The target is a DUF6922 domain-containing protein from Bacteroidota, or possibly just one domain of it. Its binding site is mostly helical, with a patch of aromatic and aliphatic side chains bordered by positively charged ones.

The target sequence: MELSAFIFWDTDYTKIDWQKKARYVLERVVMFGTANDWRTSLKYYGKEKILSELQQSKILDAKCVSFLSCIFNVPKEDFRCYTNNQSENIHWNF

The starting design, a 91-residue minibinder: SRDVRTFRKLVKVAQEILLGDFDEYSDKKKIRLMRAAVKLAKYLIKRFGLSYEALEVEEPSLSEEFIQKFKDSLMALVFELSENFFPNEIN

Predicted complex (target, then binder):
Amino acid sequence: MELSAFIFWDTDYTKIDWQKKARYVLERVVMFGTANDWRTSLKYYGKEKILSELQQSKILDAKCVSFLSCIFNVPKEDFRCYTNNQSENIHWNF
Amino acid sequence: SRDVRTFRKLVKVAQEILLGDFDEYSDKKKIRLMRAAVKLAKYLIKRFGLSYEALEVEEPSLSEEFIQKFKDSLMALVFELSENFFPNEIN
């Protein structure tokens, strides 16, 4: 597995467990990765694993959710980050 | 609207290039898909006042260097425009 080391600035790239840390890896790829990082992730994890992990992420911003919803053709409501935003916005917009 | 239809077509081409087996396609199929993406991207880039040099070419190249820049630009364009065409209910 060969990804851009610069998107993992906060850890030892050579010690990343690509299977156990899949969600962390995929979050960094979608937020900061190149198209080549994206393609490498698709080959390693597969489309279903990527979608499942990112739907459960707690750290993706609205732009990442919109991109993933768009490119995978799935509703934004399937993403935990979107559902959590709805709840927090209700709190903010009394 | 033309903007929505153009973006939907761009996303379909982007799915082939970014998610599919694009690197394993024939040279003819690669260039055909990139030409389609360029045509669609040029409209949207001009429409929204953006700039993506690799998507604004007269003719895409099959060089590895160009294809890498092309894929990066295509992903960035879809990323930039996705909120415009898939708005959040909160927004």
């Amino acid at each position: 597995m060969e990804l851009s080391a610069f998107i993992f600035w906060d850890t030892d790239y050579t010690k990343i467990d690509w299977q156990k840390k899949a969600r962390y890896v995929l979050e960094r790829v979608v937020m900061f990765g190149t198209a080549n990082d994206w393609r490498t992730s698709l080959k390693y994890y597969g489309k279903e694993k990527i979608l499942s992990e990112l739907q459960q992420s707690k750290i993706l911003d609205a732009k990442c959710v919109s991109f993933l919803s768009c490119i995978f053709n799935v509703p934004k409501e399937d993403f935990r980050c979107y559902t959590n935003n709805q709840s927090e916005n209700i709190h903010w917009n009394f | 609207s033309r903007d929505v239809r153009t973006f939907r077509k761009l996303v379909k081409v982007a799915q082939e290039i970014l998610l599919g087996d694009f690197d394993e396609y024939s040279d003819k199929k690669k260039i055909r898909l990139m030409r389609a993406a360029v045509k669609l991207a040029k409209y949207l880039i001009k429409r929204f006042g953006l700039s993506y040099e690799a998507l604004e070419v007269e003719e895409p190249s099959l060089s590895e260097e160009f294809i890498q820049k092309f894929k990066d630009s295509l992903m960035a364009l879809v990323f930039e425009l996705s909120e415009n065409f898939f708005p959040n209910e909160i927004n």

Every structure and outcome here is computed rather than measured.

At the start, the binder's first helix sets Phe7 and Val11 against target Cys70, while its third lays Met75, Val78 and Phe79 around target Phe67. This is our first incumbent, the best design so far, on which each new design is built and against which it is judged.

The first design swaps Met75 to Phe in the binder's third helix, and it shows greatly reduced predicted binding. Methionine nestles among target Thr34, Ala35, Trp38 and Phe67, whereas phenylalanine keeps only the aromatic partners. The salt bridge from binder Glu80 to target Lys63 also goes. A rigid ring probably cannot follow this surface as a flexible chain can.

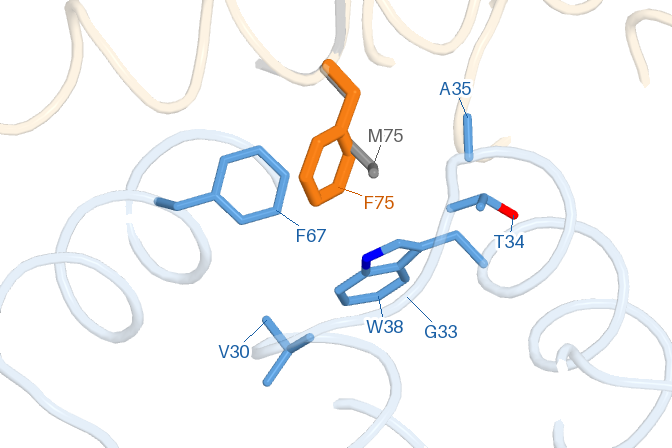
Met75 to Phe, with the old side chain in gray, the new one in orange, and target residues including Thr34, Ala35, Trp38 and Phe67 in blue. Only one of the repeated predictions is pictured each time, with dashes for its possible hydrogen bonds; only those that persist from model to model count as bonds in the text.

Swapping Gly20 to Pro, in the loop after the binder's first helix, should make binding much weaker. The glycine has no steady contact with the target, and the variant cannot be placed on the target with confidence. Proline restricts the backbone, so it may forbid a loop shape that glycine allows.

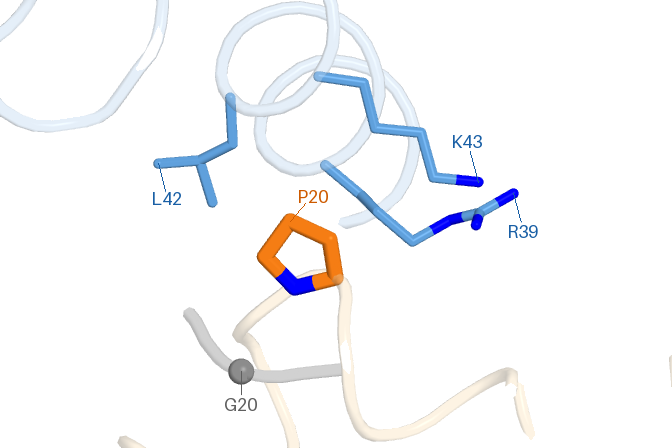
Gly20 to Pro, with the variant laid onto the earlier pose, near target Arg39, Leu42 and Lys43.

Once Asp23 is swapped to Trp in the same loop, the binder is expected to grip about as tightly as the incumbent. Aspartate only grazes target Arg39, while tryptophan rests against it. Aromatic rings often pair well with arginine, but this contact brings no evident gain, and Asp23 stays.

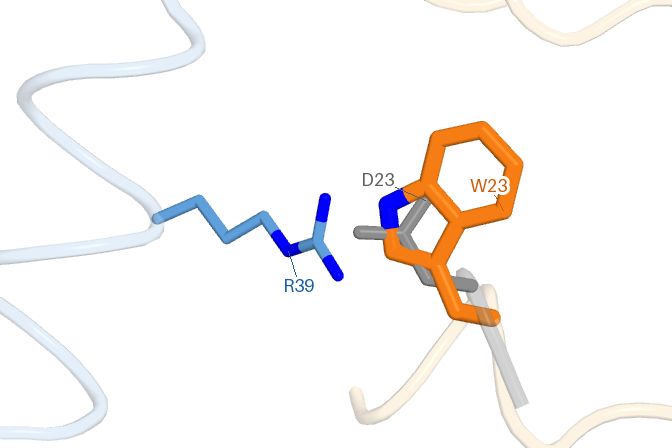
Asp23 to Trp beside target Arg39.

I'd call Asp23 to Gln neutral for predicted binding. Glutamine brushes target Arg39 and Lys43, and binder Leu19 loses touch with target Leu42. With acidic, aromatic and neutral polar side chains faring alike, position 23 looks tolerant. The incumbent is unchanged.

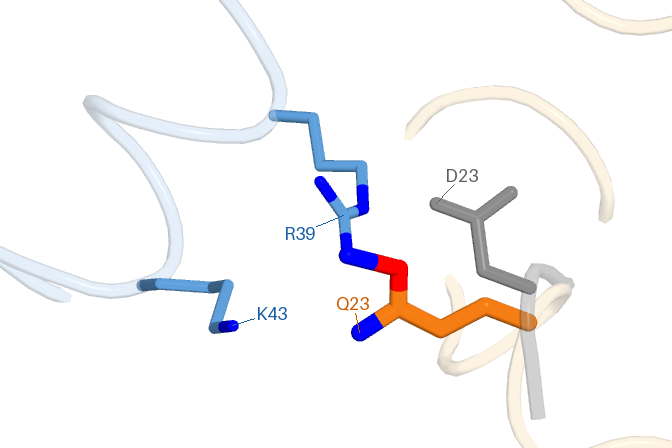
Asp23 to Gln beside target Arg39 and Lys43.

The design pairing Phe79 to Tyr with Ser82 to Tyr, both in the third helix, shows far poorer modelled binding. In the incumbent, Phe79 lies against target Lys63, Cys64 and Phe67, while Ser82 fits beside target Ser66 and Cys70 and hydrogen-bonds to the Phe67 backbone. The variant has no reliable bound structure. A buried hydroxyl at 79 or crowding at 82 could be responsible, but the two cannot be separated.

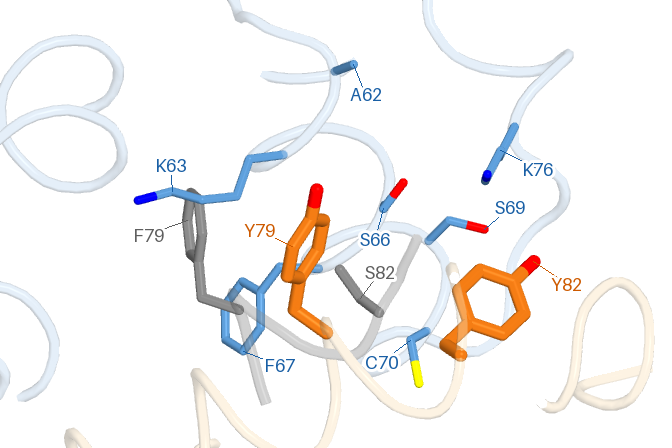
Phe79 to Tyr and Ser82 to Tyr, with target residues including Lys63, Ser66, Phe67 and Cys70.

Adding Glu24 to Trp to the binder's loop should make binding weaker. Neither side chain makes steady contact with the target. Elsewhere, binder Asp72 trades its hydrogen bond to the target Ala35 backbone for simple packing, binder Met75 leaves target Thr34, and binder Gln15 gains a hydrogen bond to the target Cys70 backbone. These mixed shifts don't clearly explain the loss.

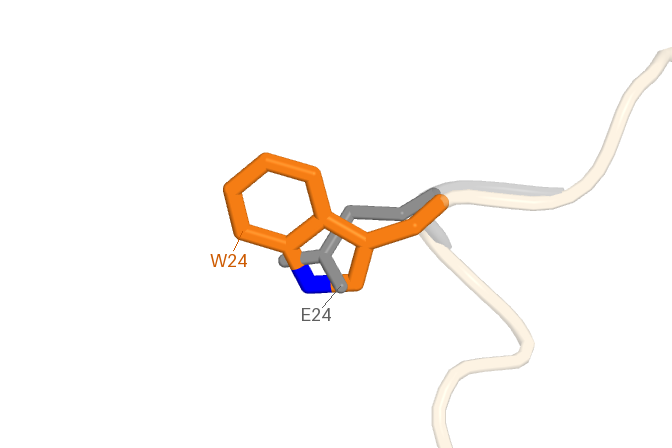
Glu24 to Trp, with the old binder laid onto the new pose and no target residue close enough to draw.

With Glu83 swapped to Arg in the third helix, the binder is predicted to hold on much more loosely than the incumbent. Both side chains lie against target Lys63, so the likely trouble is putting a positive charge beside another. Among other shifts, binder Ser82 loses its hydrogen bond to the target Phe67 backbone.

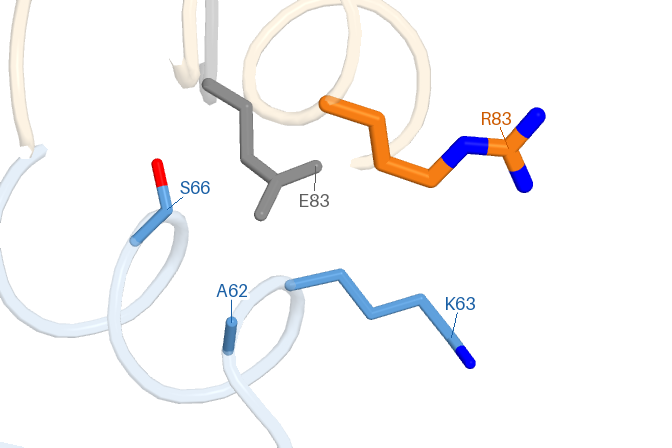
Glu83 to Arg near target Ala62, Lys63 and Ser66.

I'd call Gly20 to Pro together with Phe79 to Met a heavy loser for predicted binding. Proline now touches target Leu42 and Lys43, but its binder neighbor Leu19 comes off target Ile71. Methionine keeps target Phe67 while giving up Lys63 and Cys64, which the broad ring covered. Since the proline alone was already very costly, the methionine's share is unknown.

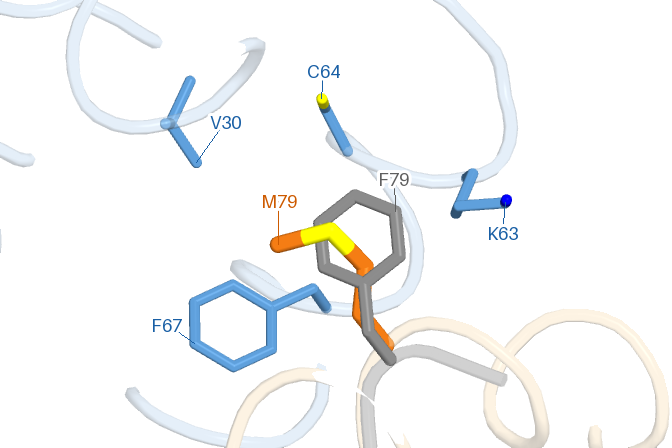
Phe79 to Met among target Val30, Lys63, Cys64 and Phe67.

The Gln15 to Met design, altered in the first helix, shows reduced computed binding. Methionine still leans on target Ile71 but cannot donate glutamine's hydrogen bond to that residue's backbone, which suggests the polar tip matters. Binder Gln68 gains a hydrogen bond to target Asn36, while binder Leu19 and Glu80 lose their holds on target Ile71 and Lys63, respectively.

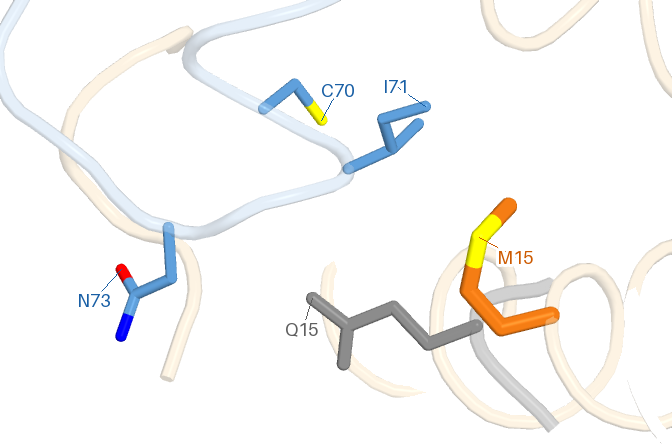
Gln15 to Met beside target Cys70, Ile71 and Asn73.

Adding both Gln15 to Arg and Gly20 to Pro should make binding far weaker. Arginine keeps the hydrogen bond to the target Ile71 backbone and adds bonds to the Cys70 backbone and to Asn73. Proline again meets target Leu42 and Lys43, but binder Leu19, Met75 and Ser82 all give up contacts. Every design with Pro20 has fared badly, making it the likelier culprit. The starting design remains the incumbent.

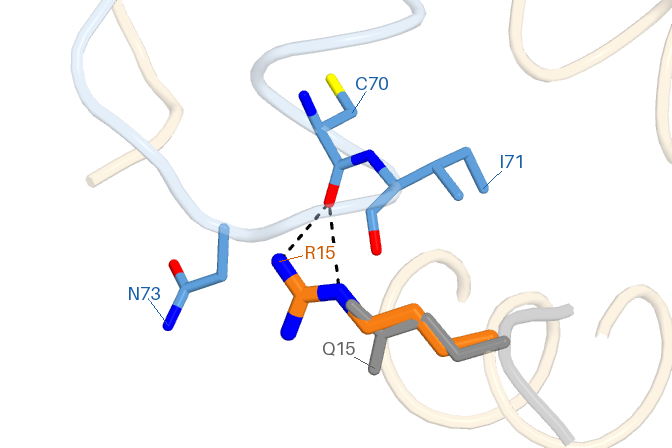
Gln15 to Arg beside target Cys70, Ile71 and Asn73.

Once Gln15 to Arg is combined with Lys71 to Gln in the third helix, the binder is predicted to grip far more tightly than the incumbent. Arg15 again reaches the backbones of target Cys70 and Ile71, plus Asn73, a job suited to a long side chain rich in hydrogen-bond donors. Binder Lys71 only skimmed target Ala35, whereas Gln71 hydrogen-bonds to target Arg39, and removing a positive charge near that arginine may help too.

The loop adjusts as well: the backbone of binder Leu18 bonds to target Trp38, and binder Leu19 trades target Leu42 for Lys47. Neither swap can take the credit alone, and both are carried forward in the new incumbent.

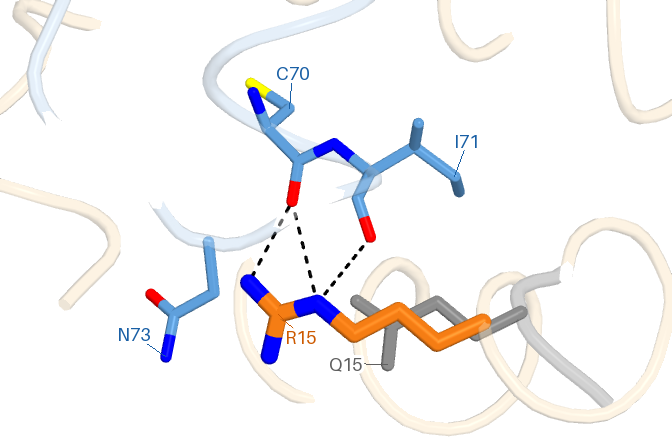
Gln15 to Arg, with target Cys70, Ile71 and Asn73.

I'd call the loop swap Leu19 to Tyr a loser for modelled binding. Leucine sits against target Lys47, Ile71 and Phe72. Tyrosine instead meets target Leu42 and hydrogen-bonds to the Ile71 backbone, while the binder backbone at 19 and 20 bonds to target Arg39. The hydrogen bonds from binder Leu18 and Gln71 disappear, and accommodating the large ring may cost more than the new contacts return.

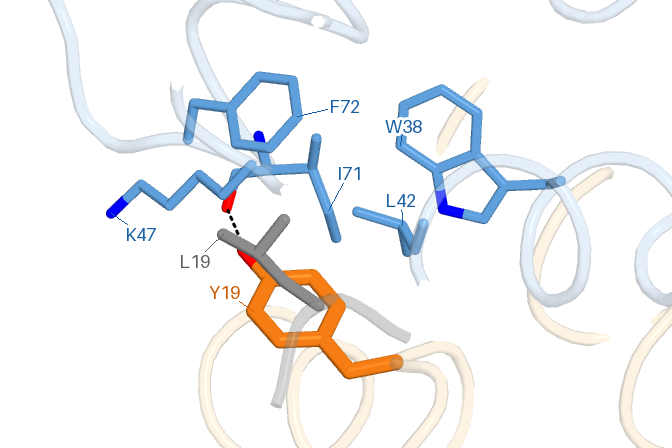
Leu19 to Tyr among target Trp38, Leu42, Lys47, Ile71 and Phe72.

Made on the new incumbent, Met75 to Phe shows sharply reduced predicted binding. This time the ring touches the same target residues as methionine, Ala35, Trp38 and Phe67, so the contacts alone don't explain it. A large loss in both backgrounds points to a poor match in shape.

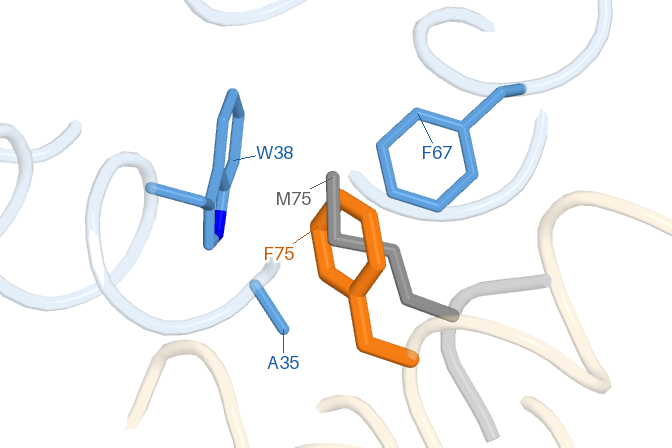
Met75 to Phe against target Ala35, Trp38 and Phe67.

Swapping Ser82 to Glu in the third helix should make binding much weaker. Glutamate stays against target Ser66 and hydrogen-bonds to it, but serine's bond to the target Phe67 backbone is gone, as is the salt bridge from binder Glu80 to target Lys63. This close approach probably leaves little room for a longer, charged side chain.

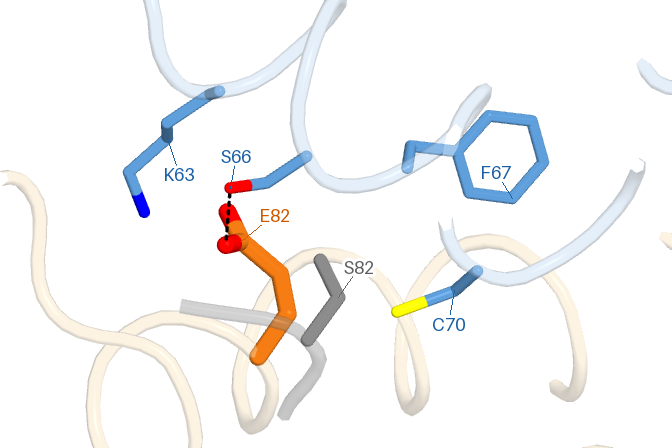
Ser82 to Glu near target Lys63, Ser66, Phe67 and Cys70.

Once Leu19 is swapped to Ser, the binder is expected to grip more tightly than the incumbent. Leucine's packing gives way to a hydrogen bond from the loop backbone to target Arg39. Binder Glu24 gains a salt bridge with target Lys43, and binder Val11 and Ser82 settle against target Ile71 and Cys70, respectively, though the hydrogen bonds from binder Leu18 and Gln71 are lost.

Tyrosine made a backbone bond to Arg39 too and fared worse, so the advantage may come from a small side chain letting the loop sit differently. Ser19 is kept, and this design becomes the incumbent.

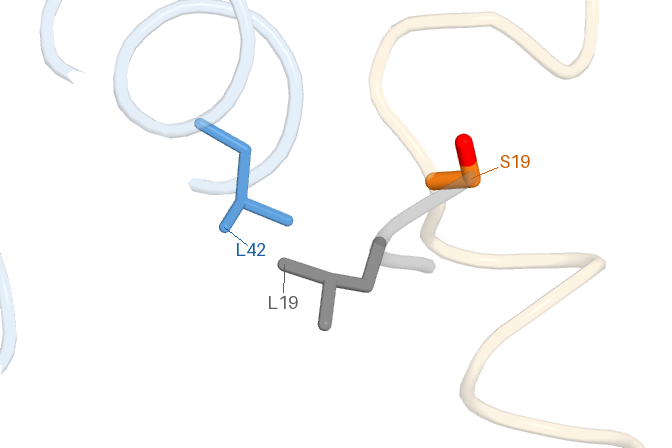
Leu19 to Ser near target Leu42, with the old binder laid onto the new pose.

I'd call Arg15 to Gln, which restores the starting residue, neutral for predicted binding. Glutamine drops the hydrogen bond to the target Cys70 backbone but still rests on Ile71 and bonds to its backbone. Arginine thus seems dispensable, at least with Ser19 and Gln71 in the binder. With nothing gained, the incumbent keeps Arg15.

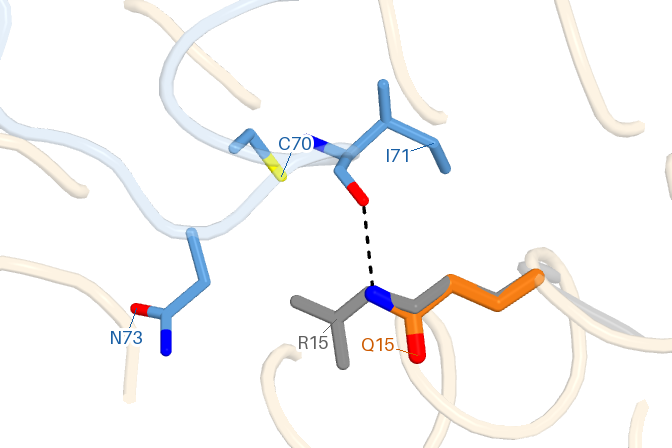
Arg15 to Gln beside target Cys70, Ile71 and Asn73.

The best design overall carries Gln15 to Arg, Leu19 to Ser and Lys71 to Gln. It is predicted to bind far better than the start, and its interface is modelled with confidence.

Its sequence: SRDVRTFRKLVKVAREILSGDFDEYSDKKKIRLMRAAVKLAKYLIKRFGLSYEALEVEEPSLSEEFIQKFQDSLMALVFELSENFFPNEIN

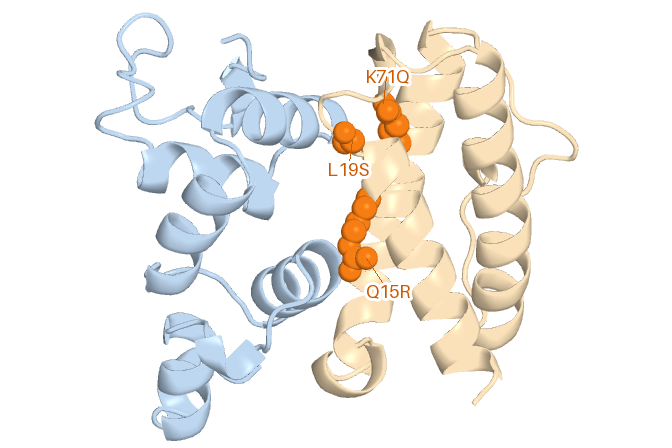
The final complex, with the target in pale blue, the binder in pale orange, and side chains that differ from the start as orange spheres.

So what does this target want? The predictions favor a hydrophobic core, with binder Met75, Val78 and Phe79 around target Phe67, and binder Phe7 and Val11 on target Cys70 and Ile71. Of these, only position 75 was changed alone, and it prefers flexible methionine to phenylalanine. Beside the core, the models favor a small serine at 82 and an acidic residue at 83, next to target Lys63.

At binder position 15, they favor a hydrogen-bond donor, arginine or glutamine, that reaches the target Ile71 backbone. The loop does best with serine at 19, glycine at 20 and glutamate at 24, near target Arg39 and Lys43, while 23 is forgiving. Glutamine at binder position 71 belongs to the best combination, though its own effect was never isolated. The predictions argue against proline at 20, the aromatic swaps at 19, 24 and 75, methionine at 15, a longer side chain at 82, and a positive charge at 83.